The surface covered here belongs to a CBS domain-containing protein from Archaea and is built mostly from helices, with a few loop residues at its edges. It mixes two characters: greasy patches of valine, isoleucine, leucine, methionine and phenylalanine, and a scatter of charged side chains, many of them arginines. The binder is a 68-residue minibinder of three helices. The effects described here, structures and outcomes alike, are computed by a structure prediction model, not measured, and real binding may differ.

Target sequence: MSLTNPSLILNTSYTYESIIMVTVKDIMSSHLIYGDENSTVFDIIELMARNNVGCVVIMRSGVVKGIVTERDVVRSIYKERFNILDQKAQNIMSSPVVTTEEDQTPMLAAYIMRDKNIKKLIVMDDLDVKGIITQTDIVRNMDKVLHPCG

Starting binder sequence: MLSEEEELLIKIIERLMRKQKELTKKIKENSDKLTEEQKDVLITVVLGDGLEEKREAFEVYREIKKSQ

Predicted structure:
């Protein structure tokens, strides 16, 4: 009669993958679309439509200067009419960019979005752009995001 | 007949409106899994400036259609 079962020893070697906390990195998009300081509003609209994205990052001399969102586009046309299409995108962009980091929780990102009245954050590691996290990413992944890690 | 610019703008407007509706619905369908705070934060983010964003989008959309 065996008082110990070798299979019980295997139970202590569990992986704890089900306890892993979901982070911004896990749900963000790392594929960003860029415009530069000379991009027009129309150029940005075309980039959005062609790439099926809701935001374009505006760069100047290798530095992130802002983002243009679908809301920025619509609001600018609402306010300025269609003449805005030929103007530089930097005239309508959201600046300075609001950021988060890869290891932050998605709910912290949601709090920042609410407090700033925005729907997208640029994910940065120091000066290095890692991706973008959006309201869509958070809501689409609610079943993962809302699972607290212990 | 819509110009290229107008076609692209309509796509942007339609994407905005569709996304807001879809995300609001998804939050409501999962409301039993959310704390009141989580629900409030997510709904507030999705709705943004309340109805102002929808009004602006609708007015731009109507301006495009009126020019046709």
């Amino acid at each position: 009669m065996s008082l110990t079962n070798p299979s019980l020893i295997l139970n202590t070697s569990y992986t704890y993958e089900s306890i892993i906390m979901v982070t911004v990195k896990d749900i963000m998009s790392s594929h960003l679309i860029y415009g530069d300081e000379n991009s027009t509003v129309f150029d940005i609209i075309e980039l959005m439509a062609r790439n099926n994205v809701g935001c374009v990052v505006i760069m100047r001399s290798g530095v992130v200067k802002g983002i243009v969102t679908e809301r920025d586009v619509v609001r600018s046309i609402y306010k300025e009419r269609f003449n805005i299409l030929d103007q530089k995108a930097q005239n309508i962009m959201s600046s300075p960019v609001v950021t988060t980091e890869e290891d932050q929780t998605p709910m912290l990102a949601a709090y920042i979005m609410r407090d700033k009245n925005i729907k997208k954050l640029i994910v940065m590691d120091d000066l290095d752009v890692k991706g973008i996290i959006t309201q869509t990413d958070i809501v689409r992944n609610m079943d993962k995001v809302l699972h607290p890690c212990g | 007949m819509l110009s290229e610019e107008e076609e692209l703008l309509i796509k942007i407007i339609e994407r905005l409106m569709r996304k807001q509706k879809e995300l609001t619905k998804k939050i409501k369908e999962n409301s039993d899994k959310l704390t009141e705070e989580q629900k409030d934060v997510l709904i507030t983010v999705v709705l943004g400036d309340g109805l102002e964003e929808k009004r602006e989008a609708f007015e731009v959309y109507r301006e495009i259609k009126k020019s046709q």

On the target, Phe42, Ile45, Ile77 and Phe82 form one greasy region, faced by the start of the binder's helix 1. Val139, Met142 and Leu146 form another, faced by the end of that helix. Helix 2 of the binder lies over target Met107, Tyr111 and Arg114, and helix 3 runs past target Arg71, Arg75 and Tyr78. Each step below applies two mutations together and compares the result with the baseline, the best design so far.

The first step pairs glutamate 37 to aspartate, in helix 2, with glutamate 53 to lysine, in helix 3. Flag on this pair: a possible no-op for predicted affinity, so the baseline stays. Asp37 keeps the hydrogen bond to target Tyr111 but no longer lies against the ring. Glu53 forms salt bridges with target Arg71 and Lys119; Lys53 gives up both and sits near Lys119 with the same charge. Binder Glu56 gains a salt bridge to Arg71, which perhaps offsets part of that loss.

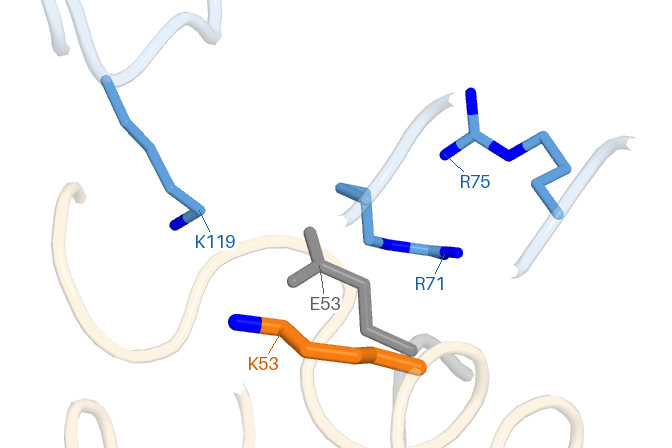
Glutamate 53 to lysine, beside target Arg71, Arg75 and Lys119; the old side chain is gray, the new one orange and the target's residues blue. These views use one predicted model apiece and draw its polar contacts as dashes; the text goes by what most predictions agree on, which may be fewer bonds.

The second step takes glutamate 37 to isoleucine and leucine 47 to phenylalanine, both in helix 2. According to the structural model, the pair decreases binding to the target, and the baseline is kept. Glu37 hydrogen-bonds to target Tyr111 and rests on it, whereas Ile37 only grazes it. Residue 47 stays at the fringe, near target Lys119, before and after. The likely reason is that isoleucine has no polar group with which to replace the lost hydrogen bond.

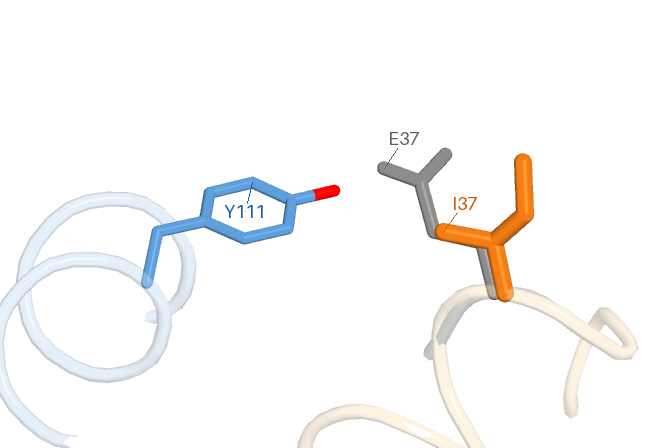
Glutamate 37 to isoleucine, next to target Tyr111.

The third step tries glutamate 37 to leucine with leucine 47 to tyrosine. Set against the baseline, this variant is predicted to be inferior in binding, and it is not carried forward. Leu37 brushes target Tyr111 and Arg114 without settling on either, and the hydrogen bond to Tyr111 is gone again. Tyr47 remains peripheral to Lys119. As with isoleucine, a purely greasy side chain at 37 probably cannot do the work of the acid.

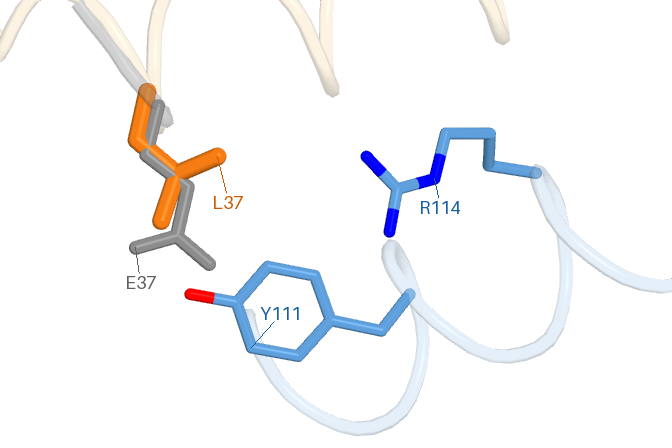
Glutamate 37 to leucine, with target Tyr111 and Arg114.

The fourth step moves to helix 3, with glutamate 52 to leucine and glutamate 53 to glutamine. Swapping in this pair is expected to leave the binder a weaker one, so the baseline stands. Gln53 still lies against target Arg71, but without a charge it loses the salt bridges to Arg71 and Lys119. Leu52 gives up even the slight contact Glu52 has with Arg75. Removing two negative charges near target arginines is a plausible cause, though the two mutations cannot be separated.

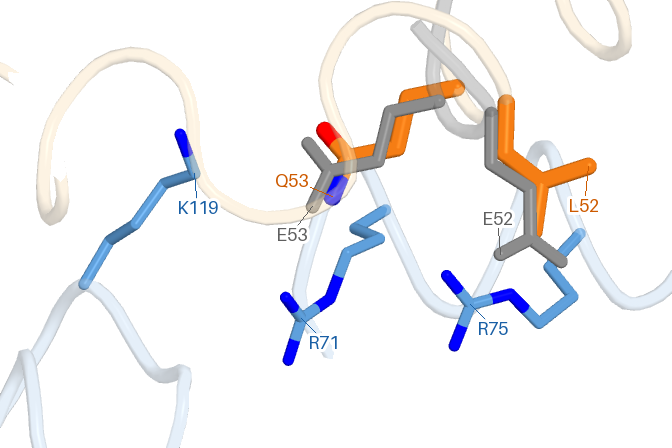
Glutamate 52 to leucine and glutamate 53 to glutamine, near target Arg71, Arg75 and Lys119.

The fifth step combines aspartate 49 to glycine, in the loop before helix 3, with alanine 57 to valine, in helix 3. The predicted affinity of this pair exceeds that of the baseline, and the double mutant becomes the new baseline. The gain comes despite visible losses: Asp49 had a salt bridge to target Arg75 and a hydrogen bond to Asn117, while Gly49 merely skims Arg71 and Asn117. Glu53 also loses its salt bridge to Lys119. In exchange, Val57 sits firmly on target Val74, which Ala57 hardly reached, and binder Val60 joins it there. The larger greasy side chain probably helps, but the share owed to Gly49 is unknown.

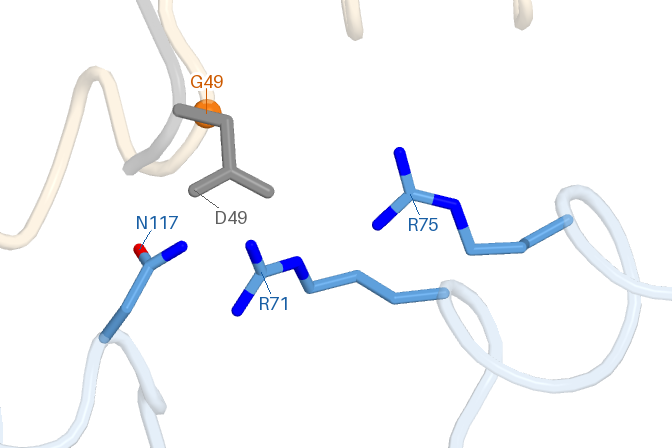
Aspartate 49 to glycine, near target Arg71, Arg75 and Asn117.

The sixth step sets leucine 9 to isoleucine, in helix 1, beside valine 57 to tyrosine. One would call this pair a winner for predicted binding, and it too is carried forward as the new baseline. Ile9 keeps target Ile77 but gives up Ile45 and Phe82. Tyr57 holds its place on target Val74, where binder Ile13 and Leu16 now gather as well. The fuller cluster around Val74 may explain the gain, although neither mutation is tested alone.

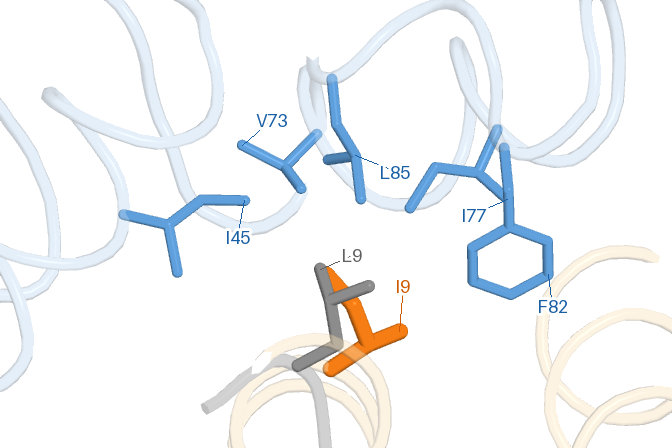
Leucine 9 to isoleucine, among target Ile45, Val73, Ile77, Phe82 and Leu85.

The seventh step joins isoleucine 12 to valine, in helix 1, with leucine 42 to phenylalanine, in helix 2. Flag on this pair: a possible loss of predicted affinity, and the baseline is unchanged. Val12 keeps target Glu70 but drops Ile45. Phe42 gains much, lying on target Met107, Ile138, Met142 and Leu146, where Leu42 had only marginal contacts. Yet binder Gln38 and Val41 both lose Met107, and Lys26 loses Met142. The bulky ring may be displacing its neighbors.

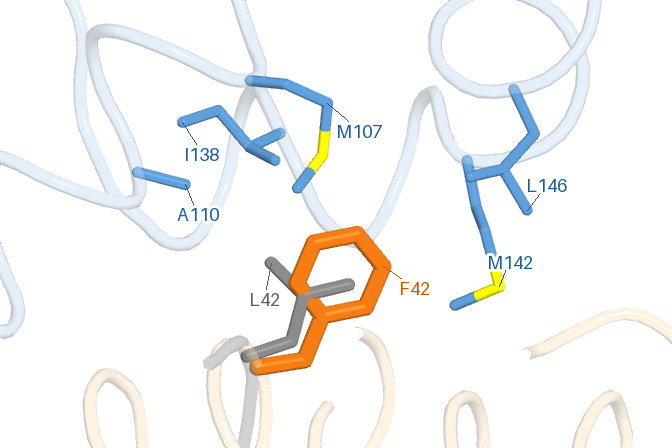
Leucine 42 to phenylalanine, with target Met107, Ala110, Ile138, Met142 and Leu146.

The eighth step repeats leucine 42 to phenylalanine, now with glutamate 53 to leucine. According to the structural model, this combination greatly decreases binding to the target, and it is set aside. Phe42 makes the same new contacts as before, and Gln38 again loses Met107. Leu53 lies against target Arg71 and Arg75 but cannot form the salt bridge that Glu53 has with Arg71. Lost charge pairing and crowding could both contribute.

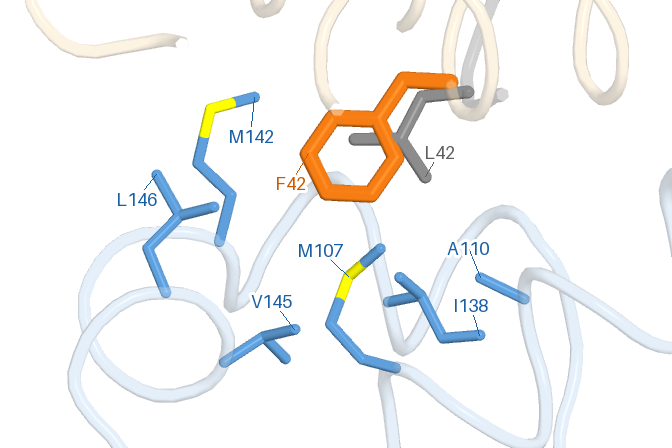
Leucine 42 to phenylalanine, with target Met107, Ala110, Ile138, Met142, Val145 and Leu146.

The ninth step places isoleucine 12 to valine alongside lysine 26 to arginine, both in helix 1. Set against the baseline, the variant is predicted to be indistinguishable in binding, so nothing is carried forward. Val12 keeps target Ile45 and Glu70 and adds Val74. Arg26 stays on Val139 and Arg140, loses Met142, and leaves like charges close together at Arg140. Both exchanges preserve the character of the side chain, which probably explains the small effect.

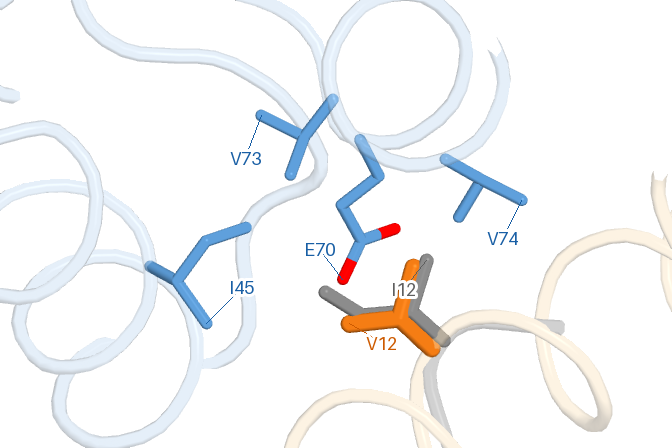
Isoleucine 12 to valine, with target Ile45, Glu70, Val73 and Val74.

The tenth step uses valine 45 to isoleucine, in helix 2, with glutamate 53 to leucine. Swapping in this pair is expected to leave a weaker binder, and the baseline holds. Ile45 of the binder keeps target Met113 and Arg114, adds Ala110, and retains its backbone hydrogen bond to Lys119. Leu53 again loses the salt bridge to Arg71, and Leu16 lets go of Arg71 and Val74. The missing charge at 53 is the likelier culprit.

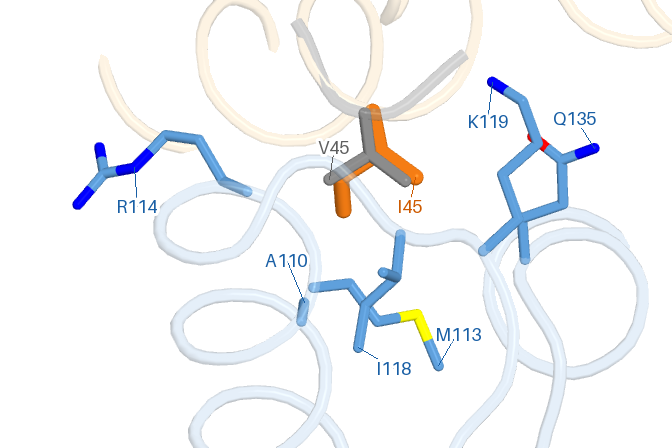
Valine 45 to isoleucine, with target Ala110, Met113, Arg114, Ile118, Lys119 and Gln135.

The eleventh step keeps valine 45 to isoleucine but pairs it with lysine 26 to arginine. The predicted affinity equals that of the baseline, which therefore stays. Binder Ile45 touches Ala110 and Lys119 in addition to its former partners, while Arg26 again trades Met142 for nothing new. One extra carbon at 45 seems to be tolerated, not rewarded.

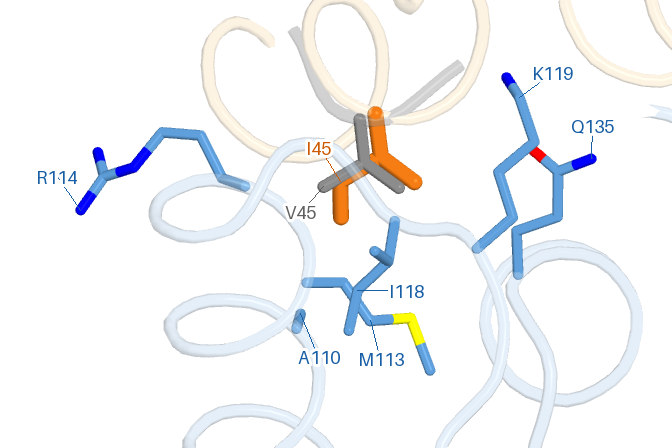
Valine 45 to isoleucine, beside target Ala110, Met113, Arg114, Ile118, Lys119 and Gln135.

The twelfth step brings leucine 16 to alanine together with lysine 26 to arginine, both in helix 1. One would call the pair neutral for predicted binding, and the baseline is retained. This is surprising from the contacts: Leu16 covers target Glu70, Arg71 and Val74, and the small Ala16 barely meets Glu70. Binder Leu8 and Ile9 pick up contacts with target Glu46, Ala49 and Phe82, which may compensate.

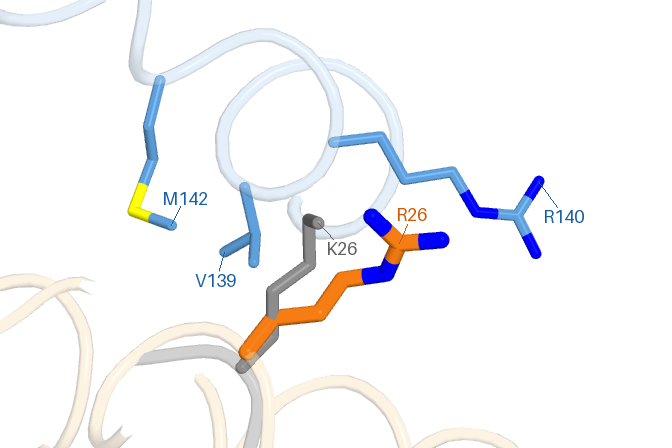
Lysine 26 to arginine, with target Val139, Arg140 and Met142.

The thirteenth step removes two acids, with glutamate 5 to alanine in helix 1 and glutamate 63 to lysine in helix 3. Flag on this pair: a possible no-op for predicted affinity, and the baseline remains. Ala5 keeps target Phe42 but loses Leu85. Glu63 has a salt bridge to target Arg81 and lies on Phe82; Lys63 holds neither. These contacts appear to matter little, though why is not evident from the structure.

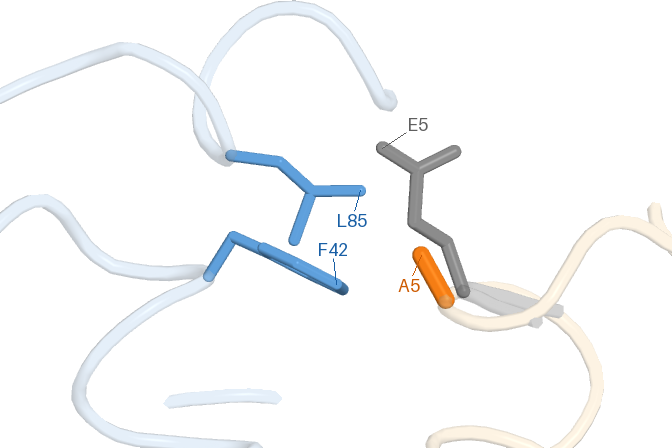
Glutamate 5 to alanine, with target Phe42 and Leu85.

The fourteenth step changes isoleucine 9 to valine and glutamine 38 to phenylalanine, the latter in helix 2. According to the structural model, binding to the target is left unaffected, and neither mutation is adopted. Val9 keeps Ile77 and regains Phe82. Phe38 holds target Met107 and Leu146 and adds Ala110 and Val145, but Glu37 no longer rests on Tyr111 and Val41 loses Met107. Gains and losses seem to cancel.

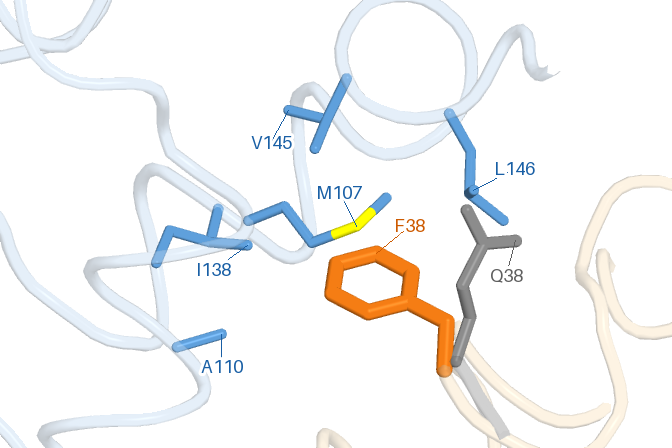
Glutamine 38 to phenylalanine, with target Met107, Ala110, Ile138, Val145 and Leu146.

The fifteenth step enlarges two greasy positions, with leucine 8 to phenylalanine in helix 1 and valine 60 to tyrosine in helix 3. Set against the baseline, the variant is predicted to be far inferior, and it is dropped. Phe8 exchanges target Phe42 for Ala49 while keeping Ile45. Tyr60 retains Ile77 but loses Val74 and Tyr78, and Leu16 leaves Arg71 and Val74. The added bulk probably disturbs a close fit, at one site or both.

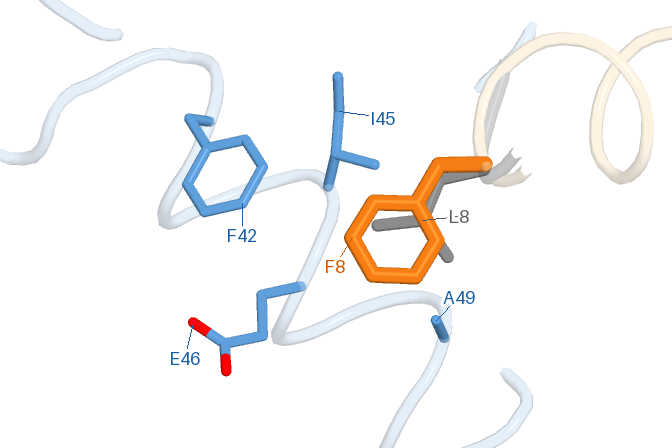
Leucine 8 to phenylalanine, with target Phe42, Ile45, Glu46 and Ala49.

The sixteenth step pairs leucine 16 to phenylalanine with leucine 42 to phenylalanine. Swapping in these two rings is expected to leave a weaker binder, so the baseline stays. Phe16 loses target Glu70, Arg71 and Val74 and only grazes Lys119. Phe42 gathers its usual new contacts, while Gln38 and Val41 again lose Met107. Bulk is the common thread, at either position or at both.

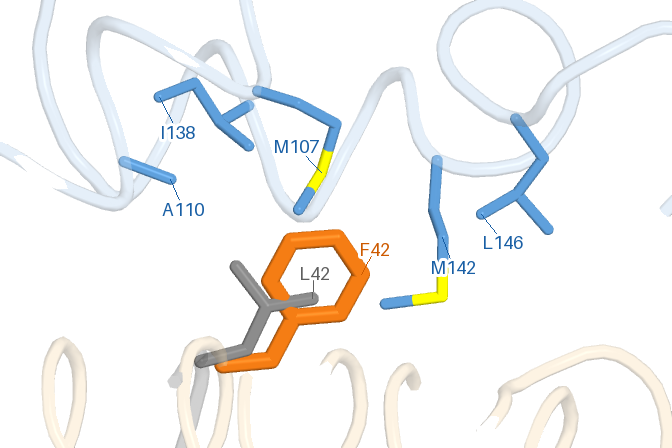
Leucine 42 to phenylalanine, beside target Met107, Ala110, Ile138, Met142 and Leu146.

The seventeenth step tests leucine 23 to tyrosine, in helix 1, with leucine 42 to isoleucine. The predicted affinity trails that of the baseline, which is kept. Tyr23 preserves target Gln135, Thr136 and Val139 and even adds a hydrogen bond to Thr136. Ile42 gains Ile138 and Leu146. Nearby, however, Lys19 loses Thr136 and Ile27 loses Val139. The contacts at the mutated positions do not explain the decline.

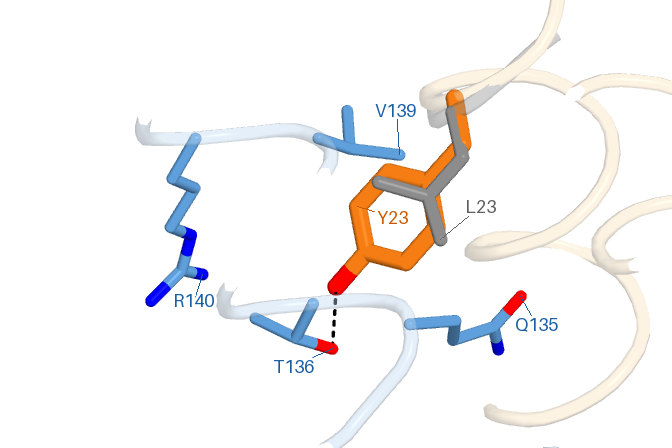
Leucine 23 to tyrosine, with target Gln135, Thr136, Val139 and Arg140.

The eighteenth step puts isoleucine 27 to glutamate, in helix 1, with glutamate 56 to aspartate, in helix 3. One would call this pair a clear loser for predicted binding, by a large margin, and the baseline survives. Asp56 keeps both the salt bridge to target Arg75 and the contact with Tyr78. Glu27, by contrast, abandons Val139 and just touches Met142. A charged group suits that greasy patch poorly, which is the likelier reason.

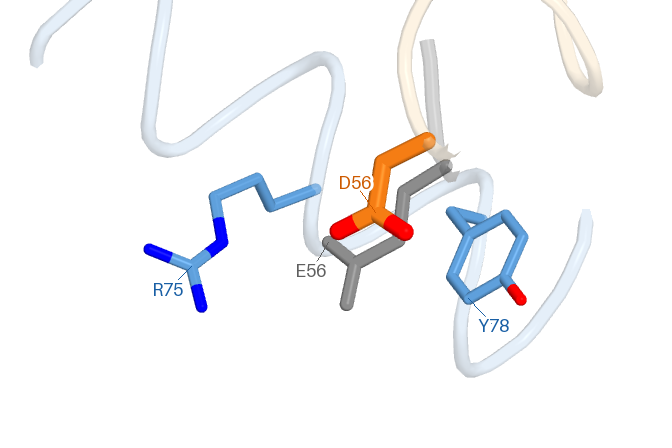
Glutamate 56 to aspartate, with target Arg75 and Tyr78.

The best design is therefore the baseline set at the sixth step, which carries isoleucine 9, glycine 49 and tyrosine 57. It is predicted to bind far better than the starting design.

Final binder sequence: MLSEEEELIIKIIERLMRKQKELTKKIKENSDKLTEEQKDVLITVVLGGGLEEKREYFEVYREIKKSQ

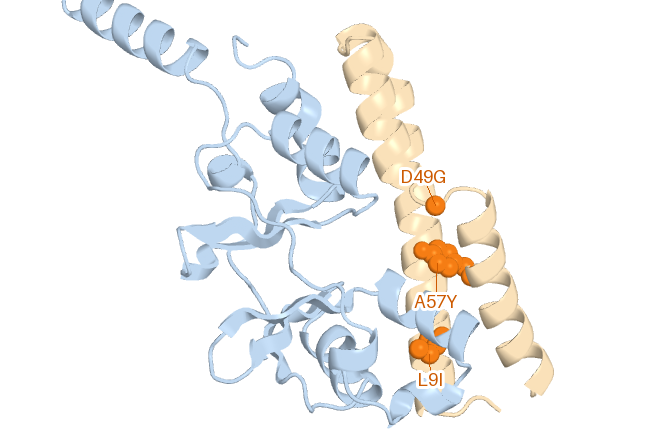
The whole final complex, with the target pale blue, the binder pale orange and the side chains that differ from the start shown as orange spheres.

Taken together, the predictions favor a binder that matches greasy with greasy and acid with arginine, without overfilling the space. In helix 1, positions 8, 9, 12, 23 and 27 line the nonpolar patches. Isoleucine or valine serves at 9 and 12, and a charge at 27 is best avoided. In helix 3, position 57 favors a sizable side chain against target Val74: valine and then tyrosine appear in the two improved designs, each alongside another mutation. Position 53 seems to want an acid facing Arg71, since glutamine and leucine both accompany losses, although lysine passes without penalty in one pairing. Position 56 keeps its salt bridge to Arg75 with either acid. In helix 2, position 37 favors an acid that can hydrogen-bond to Tyr111 over a greasy residue. Position 42 is best left as leucine: phenylalanine accompanies a loss in all three of its pairings and isoleucine in its only one, even as both add contacts. Extra bulk at 8, 16 and 60 also looks risky, though none of these is tested alone. Positions 26, 38 and 45 tolerate the changes tried, with little to gain. The broader lesson is that more contacts at one residue do not guarantee stronger predicted binding; what its neighbors lose counts too.